# A nanobody against a bacterial GIY-YIG domain

The surface this nanobody covers is mostly helical, with a strand along one edge and short loops in between, and it mixes hydrophobic side chains with charged ones. It belongs to a bacterial GIY-YIG domain-containing protein.

Target sequence: MNSYFVYIVRCSDEAYYTGITNDIDRRISEHNFGIDSKCFTFKRRPVELVYSEYFSNVKDAISMEKRIKGWTRKKKEALIKGDFEELVRLSKKGSHTSTGSV

Starting nanobody: QVQLQESGGGLVQAGGSLRLSCVASGRTLSGFINVWFRQAPGKERKFVAAIFGERTNYAESVKGRFTISRDNAKNTVHLQMNSLKPEDTAVYYCHSYDLITGEHYWGKGTQVTVSS

Modelled complex:
Amino acid sequence: MNSYFVYIVRCSDEAYYTGITNDIDRRISEHNFGIDSKCFTFKRRPVELVYSEYFSNVKDAISMEKRIKGWTRKKKEALIKGDFEELVRLSKKGSHTSTGSV
Amino acid sequence: QVQLQESGGGLVQAGGSLRLSCVASGRTLSGFINVWFRQAPGKERKFVAAIFGERTNYAESVKGRFTISRDNAKNTVHLQMNSLKPEDTAVYYCHSYDLITGEHYWGKGTQVTVSS
């Protein structure tokens, strides 16, 4: 059975990074060990896992990851906190503020 | 297109229980935030409860009395309403926000009336 997770880490400078993996613990360890010097998180270590969501369908996981990457900081924070009332409210207003997240 | 259909409303005595259902058609509920809102006559529509994945939120006025749940196999969201009070009287609306496409969907509502 294949497992897919969309996740968000908080970096040392408070930036968020969104990714997808089949193994959360391994991926967080890879970020913090710095195995990829070109990764957004490399110079922003340590990172802390702040959100993850399981998907059984890889296409849904990929689509969700891409959508979250494009969200404002406020929307990402609402998702992290589980404040779904706020997240839905922010989505109706059509926020145009971009953030430095990837 | 996603269409939402609520059921389970009706008249109930104070202290009673009702279970609302919202069946989605067109797509699975994976990737949706599912929300119940309610609207009493002459008032603004108000948040009741939401579910996404295994996480839930509740309005303070319903915590401990209402439970939102989701059955992904049946593409259905439920609201179990216990210990009902006259102030819970409202039209209850099912709402789904598709995190993948950014689209919002609403049901037509189901009336809940709680008599004293």

Residues are numbered sequentially along each chain, without an antibody numbering scheme. At the start, the binder's CDR1 reaches target Asp60 and Phe84, CDR2 lies between Glu53 and Phe84, and CDR3 stretches from Asp60 to Lys92. Every structure here, and every gain, loss or tie, is a computational estimate rather than a measurement. Each mutant is built on the current lead and compared with it.

## CDR2 and the target backbone

R55P is predicted to diminish binding sharply. The binder's Arg55 rests against target Tyr51 and Phe84 and hydrogen bonds to the backbone of Leu79 and Ile80. Proline has neither the reach nor the donors for that job, and it restricts the loop's shape, which may be why the model cannot place this mutant reliably.

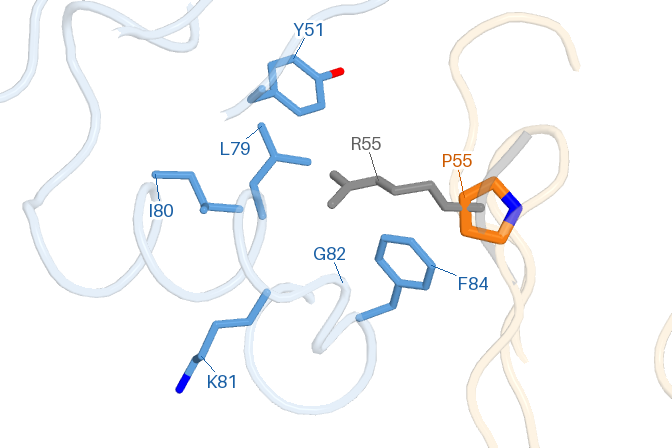
R55P near target Tyr51, Leu79, Ile80 and Phe84, with the old side chain in gray, the new one in orange and target residues in blue. Throughout, dashed lines are the polar contacts of just the one model drawn; the text goes by what most predictions agree on, which may be fewer bonds.

## Around Asp60, Met64 and Arg67

With S30T/G102L, predicted affinity falls. In CDR1, Thr30 only grazes target Asp60, where serine made a hydrogen bond. In CDR3, Leu102 settles against target Arg67 and Lys93, making far more contact than glycine did. New contacts appear elsewhere too, but binder Asn57 loses its bond to the target's Phe84 backbone. Neither mutation can be blamed separately.

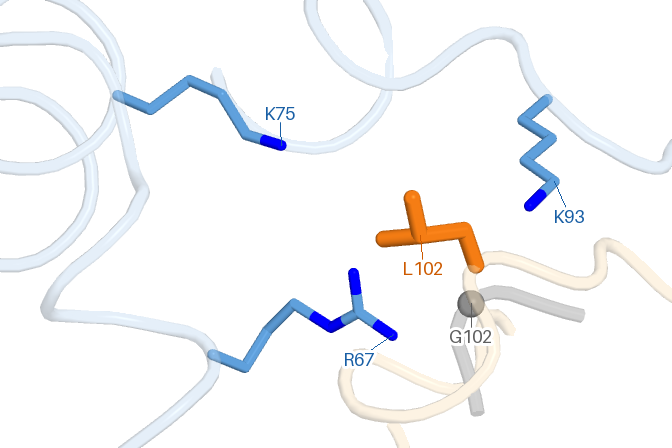
G102L beside target Arg67, Lys75 and Lys93.

A50V/F52V/I100V/T101L is much less likely to bind, by the model, and has no dependable placement. In the lead, binder Ala50 touches target Phe84, Phe52 spans Glu53, Met64, Leu79 and Phe84, Ile100 meets Asp60 and Ser63, and Thr101 brushes Arg67. Two side chains shrink and two grow, so either gaps or crowding could be responsible.

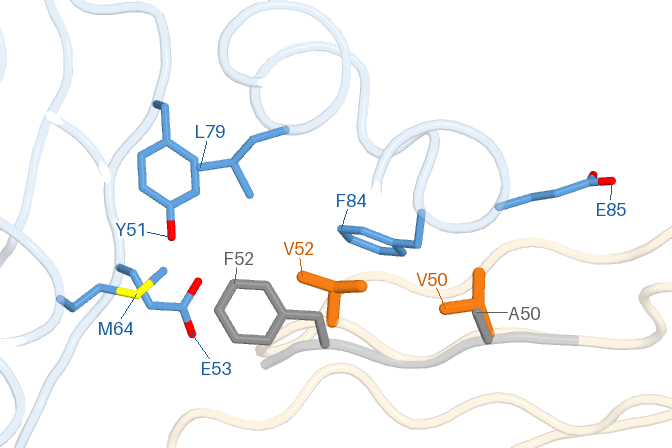
F52V and A50V overlaid on the lead's pose, near target Glu53, Met64, Leu79 and Phe84.

L99F is expected to be a weaker binder. Like leucine, the new ring lies against target Met64 and Trp71, and the backbone bond to Arg67 survives. Despite some new contacts elsewhere, binder Tyr97 loses its contact with Val88 and its hydrogen bond to Ser91. Perhaps the larger side chain fits only by shifting the rest of CDR3.

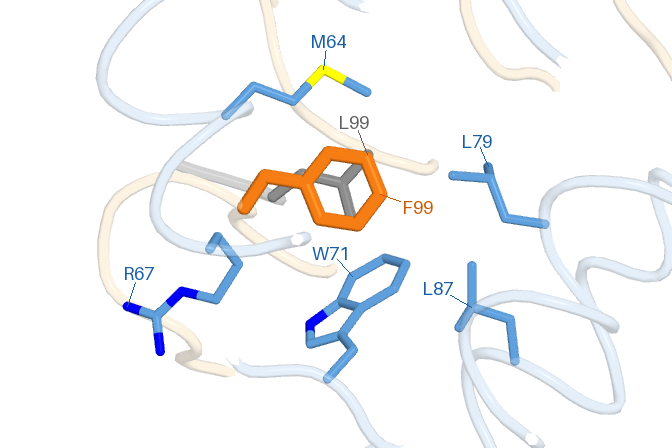
L99F among target Met64, Arg67 and Trp71.

Predicted affinity drops steeply for L99N/G102S, and the model finds no convincing complex. Asparagine puts a polar amide where the binder's leucine covered target Met64 and Trp71, plausibly a poor match for those hydrophobic neighbors. Serine replaces a glycine that hardly reached Arg67, and it could also contribute by limiting the loop's flexibility.

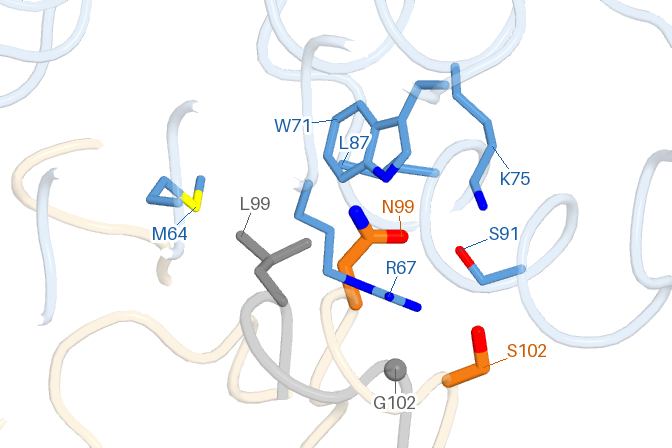
L99N and G102S overlaid on the lead's pose, near target Met64, Arg67 and Trp71.

S30D leaves predicted affinity about level. The binder gives up its hydrogen bond to target Asp60, and the new aspartate makes no lasting contact, as might be expected of like charges. That bond appears dispensable, which also makes its loss an unlikely explanation for S30T/G102L.

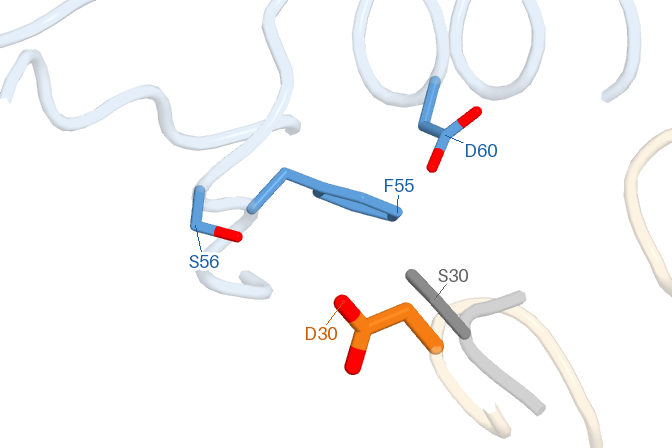
S30D near target Phe55, Ser56 and Asp60.

## The Phe84 patch and its neighbors

Y97F/T101S is about as likely to bind as the current lead, by the model. Binder Phe97 still lies against target Val88 and Ser91, though it lacks the hydroxyl that bonded to Ser91. Ser101 skims Arg67 just as threonine did. The ring at 97 seems to matter more than its hydroxyl.

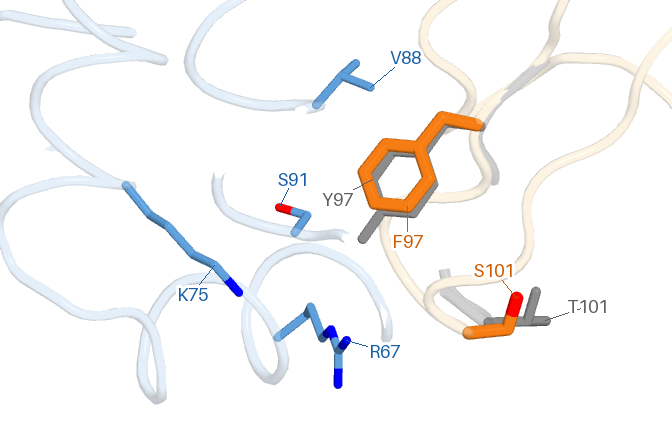
Y97F and T101S with target Arg67, Val88 and Ser91.

R55L/I100T is expected to be a far weaker binder, with no trustworthy docked structure. Leucine is hydrophobic enough to suit target Phe84, but cannot reproduce arginine's bonds to the Leu79 and Ile80 backbone. Threonine alters the side chain facing Asp60 and Ser63. Together with R55P, this points toward the loss of the binder's arginine, though it is not isolated here.

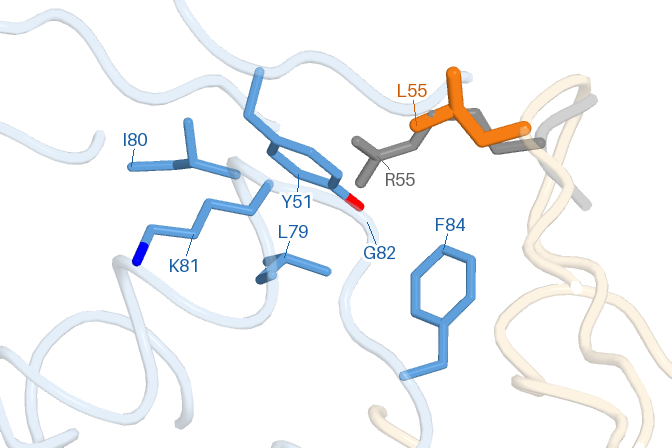
R55L near target Tyr51, Leu79, Ile80 and Phe84.

F52Y/N57T/Y97D/T101D is predicted to diminish binding severely, and its position on the target is uncertain. The binder gains a hydroxyl on the ring near target Met64 and Leu79, loses the amide bonded to the Phe84 backbone, and trades the ring against Val88 for a charge. It also gains an acid near Arg67. Any of these could contribute.

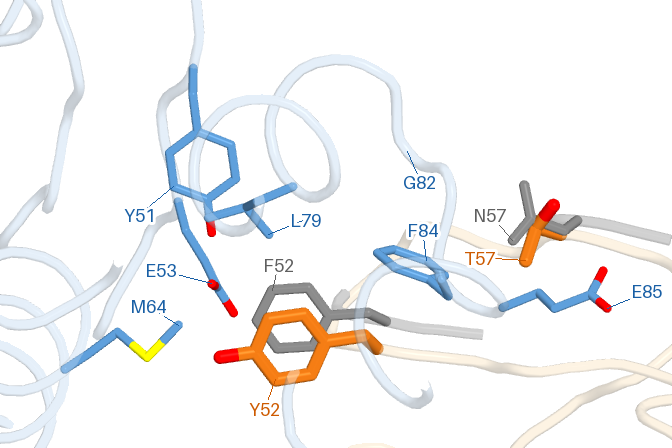
F52Y and N57T near target Glu53, Met64, Leu79 and Phe84.

F52K is predicted to boost binding. The binder's phenylalanine touched target Glu53, Met64, Leu79 and Phe84, while lysine keeps the Phe84 contact and forms a salt bridge with Glu53. Its hydrocarbon stem and charged tip suit a spot where a hydrophobic patch meets an acid. That pairing apparently outweighs the lost packing, including binder Ile100's contact with Ser63. This mutant becomes the current lead.

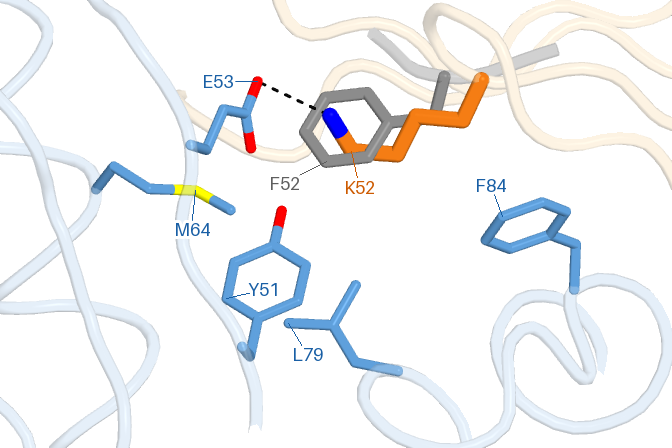
F52K among target Glu53, Met64, Leu79 and Phe84.

I33L makes little difference to predicted affinity. Leucine covers the same target residues as isoleucine, namely Phe84, Leu87 and Val88, although binder Tyr97 slips off Val88. This patch seems to accept either aliphatic shape, and the lead keeps isoleucine.

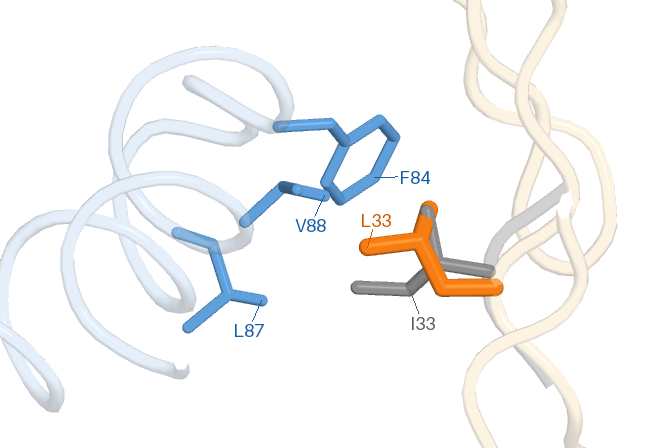
I33L against target Phe84, Leu87 and Val88.

## CDR1 and CDR3, from the strand to the helices

I100H is less likely to bind, by the model. The binder's isoleucine lay against target Asp60, whereas histidine contacts Met64 instead. A broad ring may fit here less comfortably than a compact branched side chain, but the contacts alone do not explain the decline.

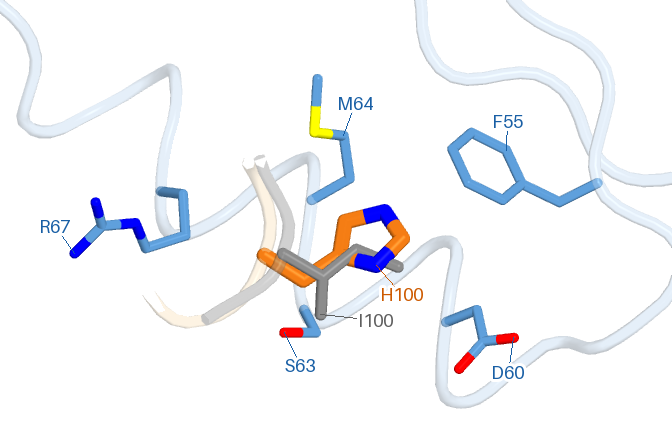
I100H near target Asp60, Ser63 and Met64.

For L29I/N34T, predicted affinity holds roughly steady. Neither CDR1 position makes a persistent contact with the target, before or after. Binder His104 loses its contact with target Ser91, at no evident cost, and the lead stays as it is.

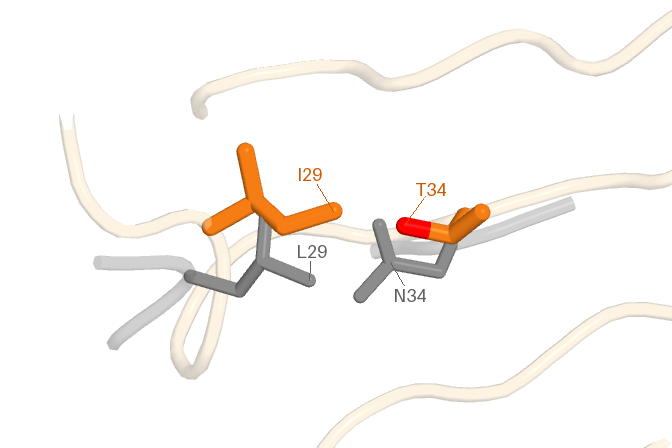
L29I and N34T, with no target residue close enough to be drawn.

I51P/Y97F/L99F/I100K is expected to bind much more weakly, and the model settles on no reliable arrangement. Binder Ile51 has no steady target contact, but proline could distort the backbone next to Lys52. Lysine at 100 brings a long, charged side chain toward target Asp60. Y97F was tolerated earlier and L99F was unfavorable alone, but their shares here are unknown.

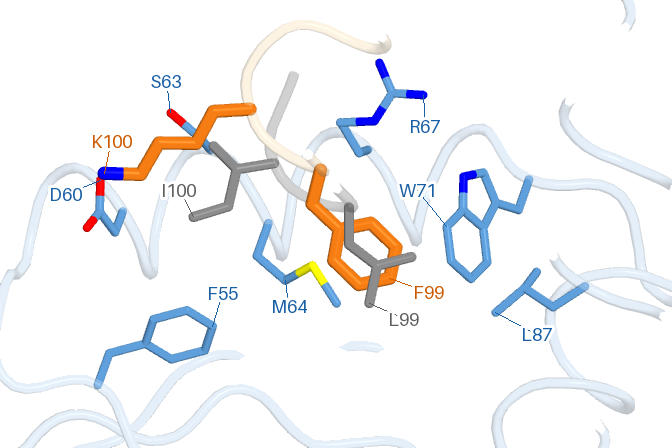
L99F and I100K overlaid on the lead's pose, near target Asp60, Met64 and Trp71.

Predicted affinity rises with G31N/I100T. The binder's Gly31 scarcely reached target Glu53, whereas Asn31 hydrogen bonds to it and leans on Phe55. Thr100 keeps the Asp60 contact, and binder Tyr97 gains a bond to Arg67. The new grip on the strand is a plausible cause, though the two mutations are not separated. Threonine is evidently acceptable at 100, strengthening the case against leucine in R55L/I100T. Both mutations are carried forward.

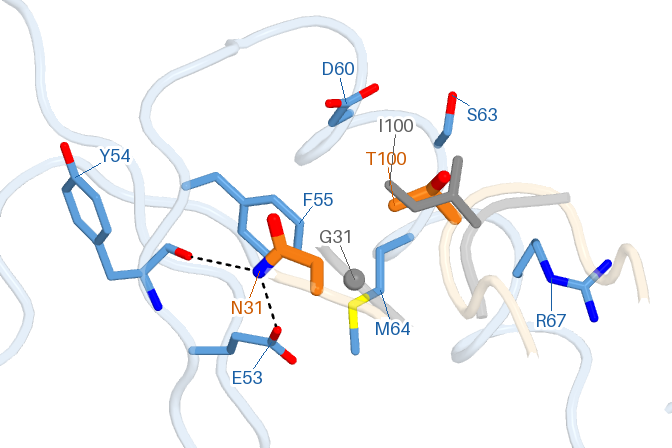
G31N and I100T with target Glu53, Phe55 and Asp60.

## Between Glu53 and Phe84

I33L/K52F is predicted to diminish binding. Leu33 again covers target Phe84, Leu87 and Val88. The restored phenylalanine spreads over Tyr51, Glu53, Met64, Leu79 and Phe84, but the salt bridge is gone, and binder Asn31 switches its hydrogen bond from Glu53 to Asp60. Since I33L was neutral earlier, losing lysine is the likelier cause. Broad packing seems a poor substitute for the charge pair.

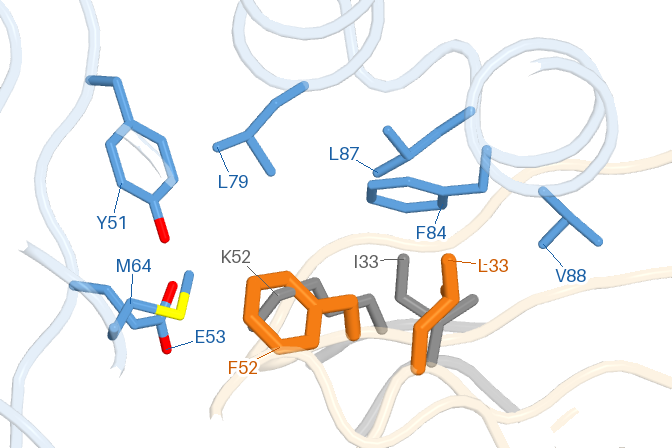
K52F and I33L with target Glu53, Met64, Phe84 and Val88.

N57Q is expected to be a stronger binder. In the current lead, binder Asn57 touches target Phe84 and bonds to the backbone of Gly82 and Phe84. Glutamine, one methylene longer, lies along Asp83 and hydrogen bonds to it and to the backbone of Phe84 and Glu85. Binder Arg55 trades a backbone bond at Lys81 for one at Leu79, and His95 meets Val88. The extra reach probably suits this loop-to-helix junction, and Gln57 joins the lead.

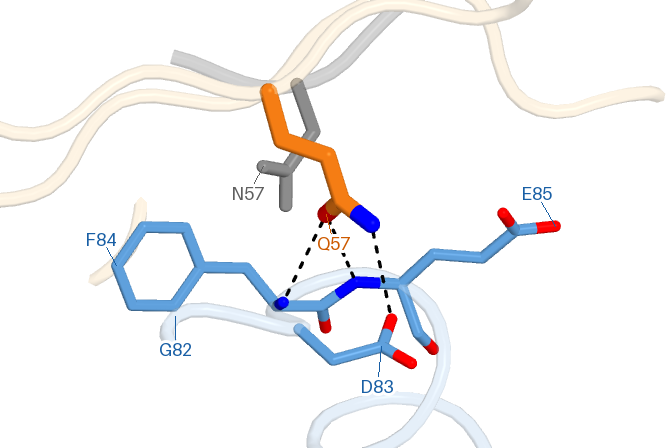
N57Q beside target Gly82, Asp83, Phe84 and Glu85.

F32N/I33V/G53N/L99I is more likely to bind, by the model. Binder position 32 stays off the target, while Val33 keeps Phe84 and exchanges Leu87 for Val88. The binder's new Asn53 rests against target Glu53 and hydrogen bonds to it, where glycine made no steady contact. Ile99 retains Met64 and Trp71, and Thr100 gains Met64, although both 99 and Tyr97 lose their bonds to Arg67. Another donor for Glu53 is an appealing explanation, but no single mutation can take the credit. All four are kept.

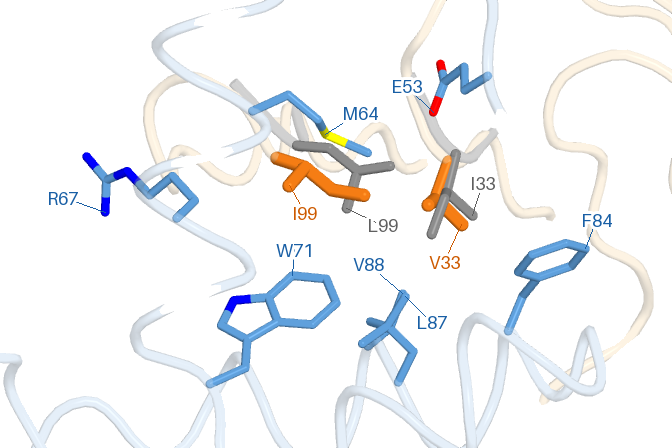
L99I and I33V with target Met64, Trp71, Phe84 and Val88.

## What this target wants

That last mutant is the best overall, carrying G31N/F32N/I33V/F52K/G53N/N57Q/L99I/I100T. It is predicted to bind far better than the starting nanobody, and the model is confident in its interface.

Final nanobody: QVQLQESGGGLVQAGGSLRLSCVASGRTLSNNVNVWFRQAPGKERKFVAAIKNERTQYAESVKGRFTISRDNAKNTVHLQMNSLKPEDTAVYYCHSYDITTGEHYWGKGTQVTVSS

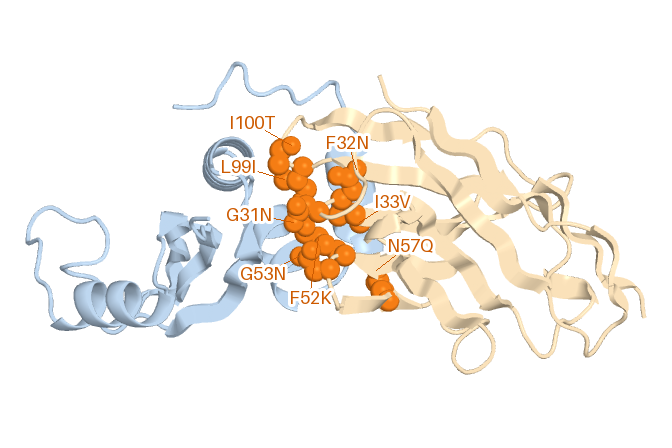
The final complex, with the target in pale blue, the binder in pale orange and side chains that differ from the start as orange spheres.

The predictions favor meeting target Glu53 with a positive charge and hydrogen bond donors, supplied by binder Lys52, Asn31 and Asn53. Around target Phe84, they favor polar side chains long enough to reach the backbone: Arg55 for Leu79 through Lys81, and Gln57 for Phe84 and Glu85 along with neighboring Asp83.

Hydrophobic contacts carry much of the rest. The preferred pattern is an aliphatic residue at binder position 33 against target Phe84 and Val88, an aromatic ring at 97 against Val88 and Ser91, and leucine or isoleucine at 99 against Met64 and Trp71. A compact threonine or isoleucine suits 100, while the hydroxyls at 30 and 97 look optional.

The predictions argue against replacing binder Arg55, returning to phenylalanine at 52, or putting rings at 99 or 100. Asparagine at 99, aspartate at 97 and proline at 51 also merit caution, though each appears only alongside other mutations.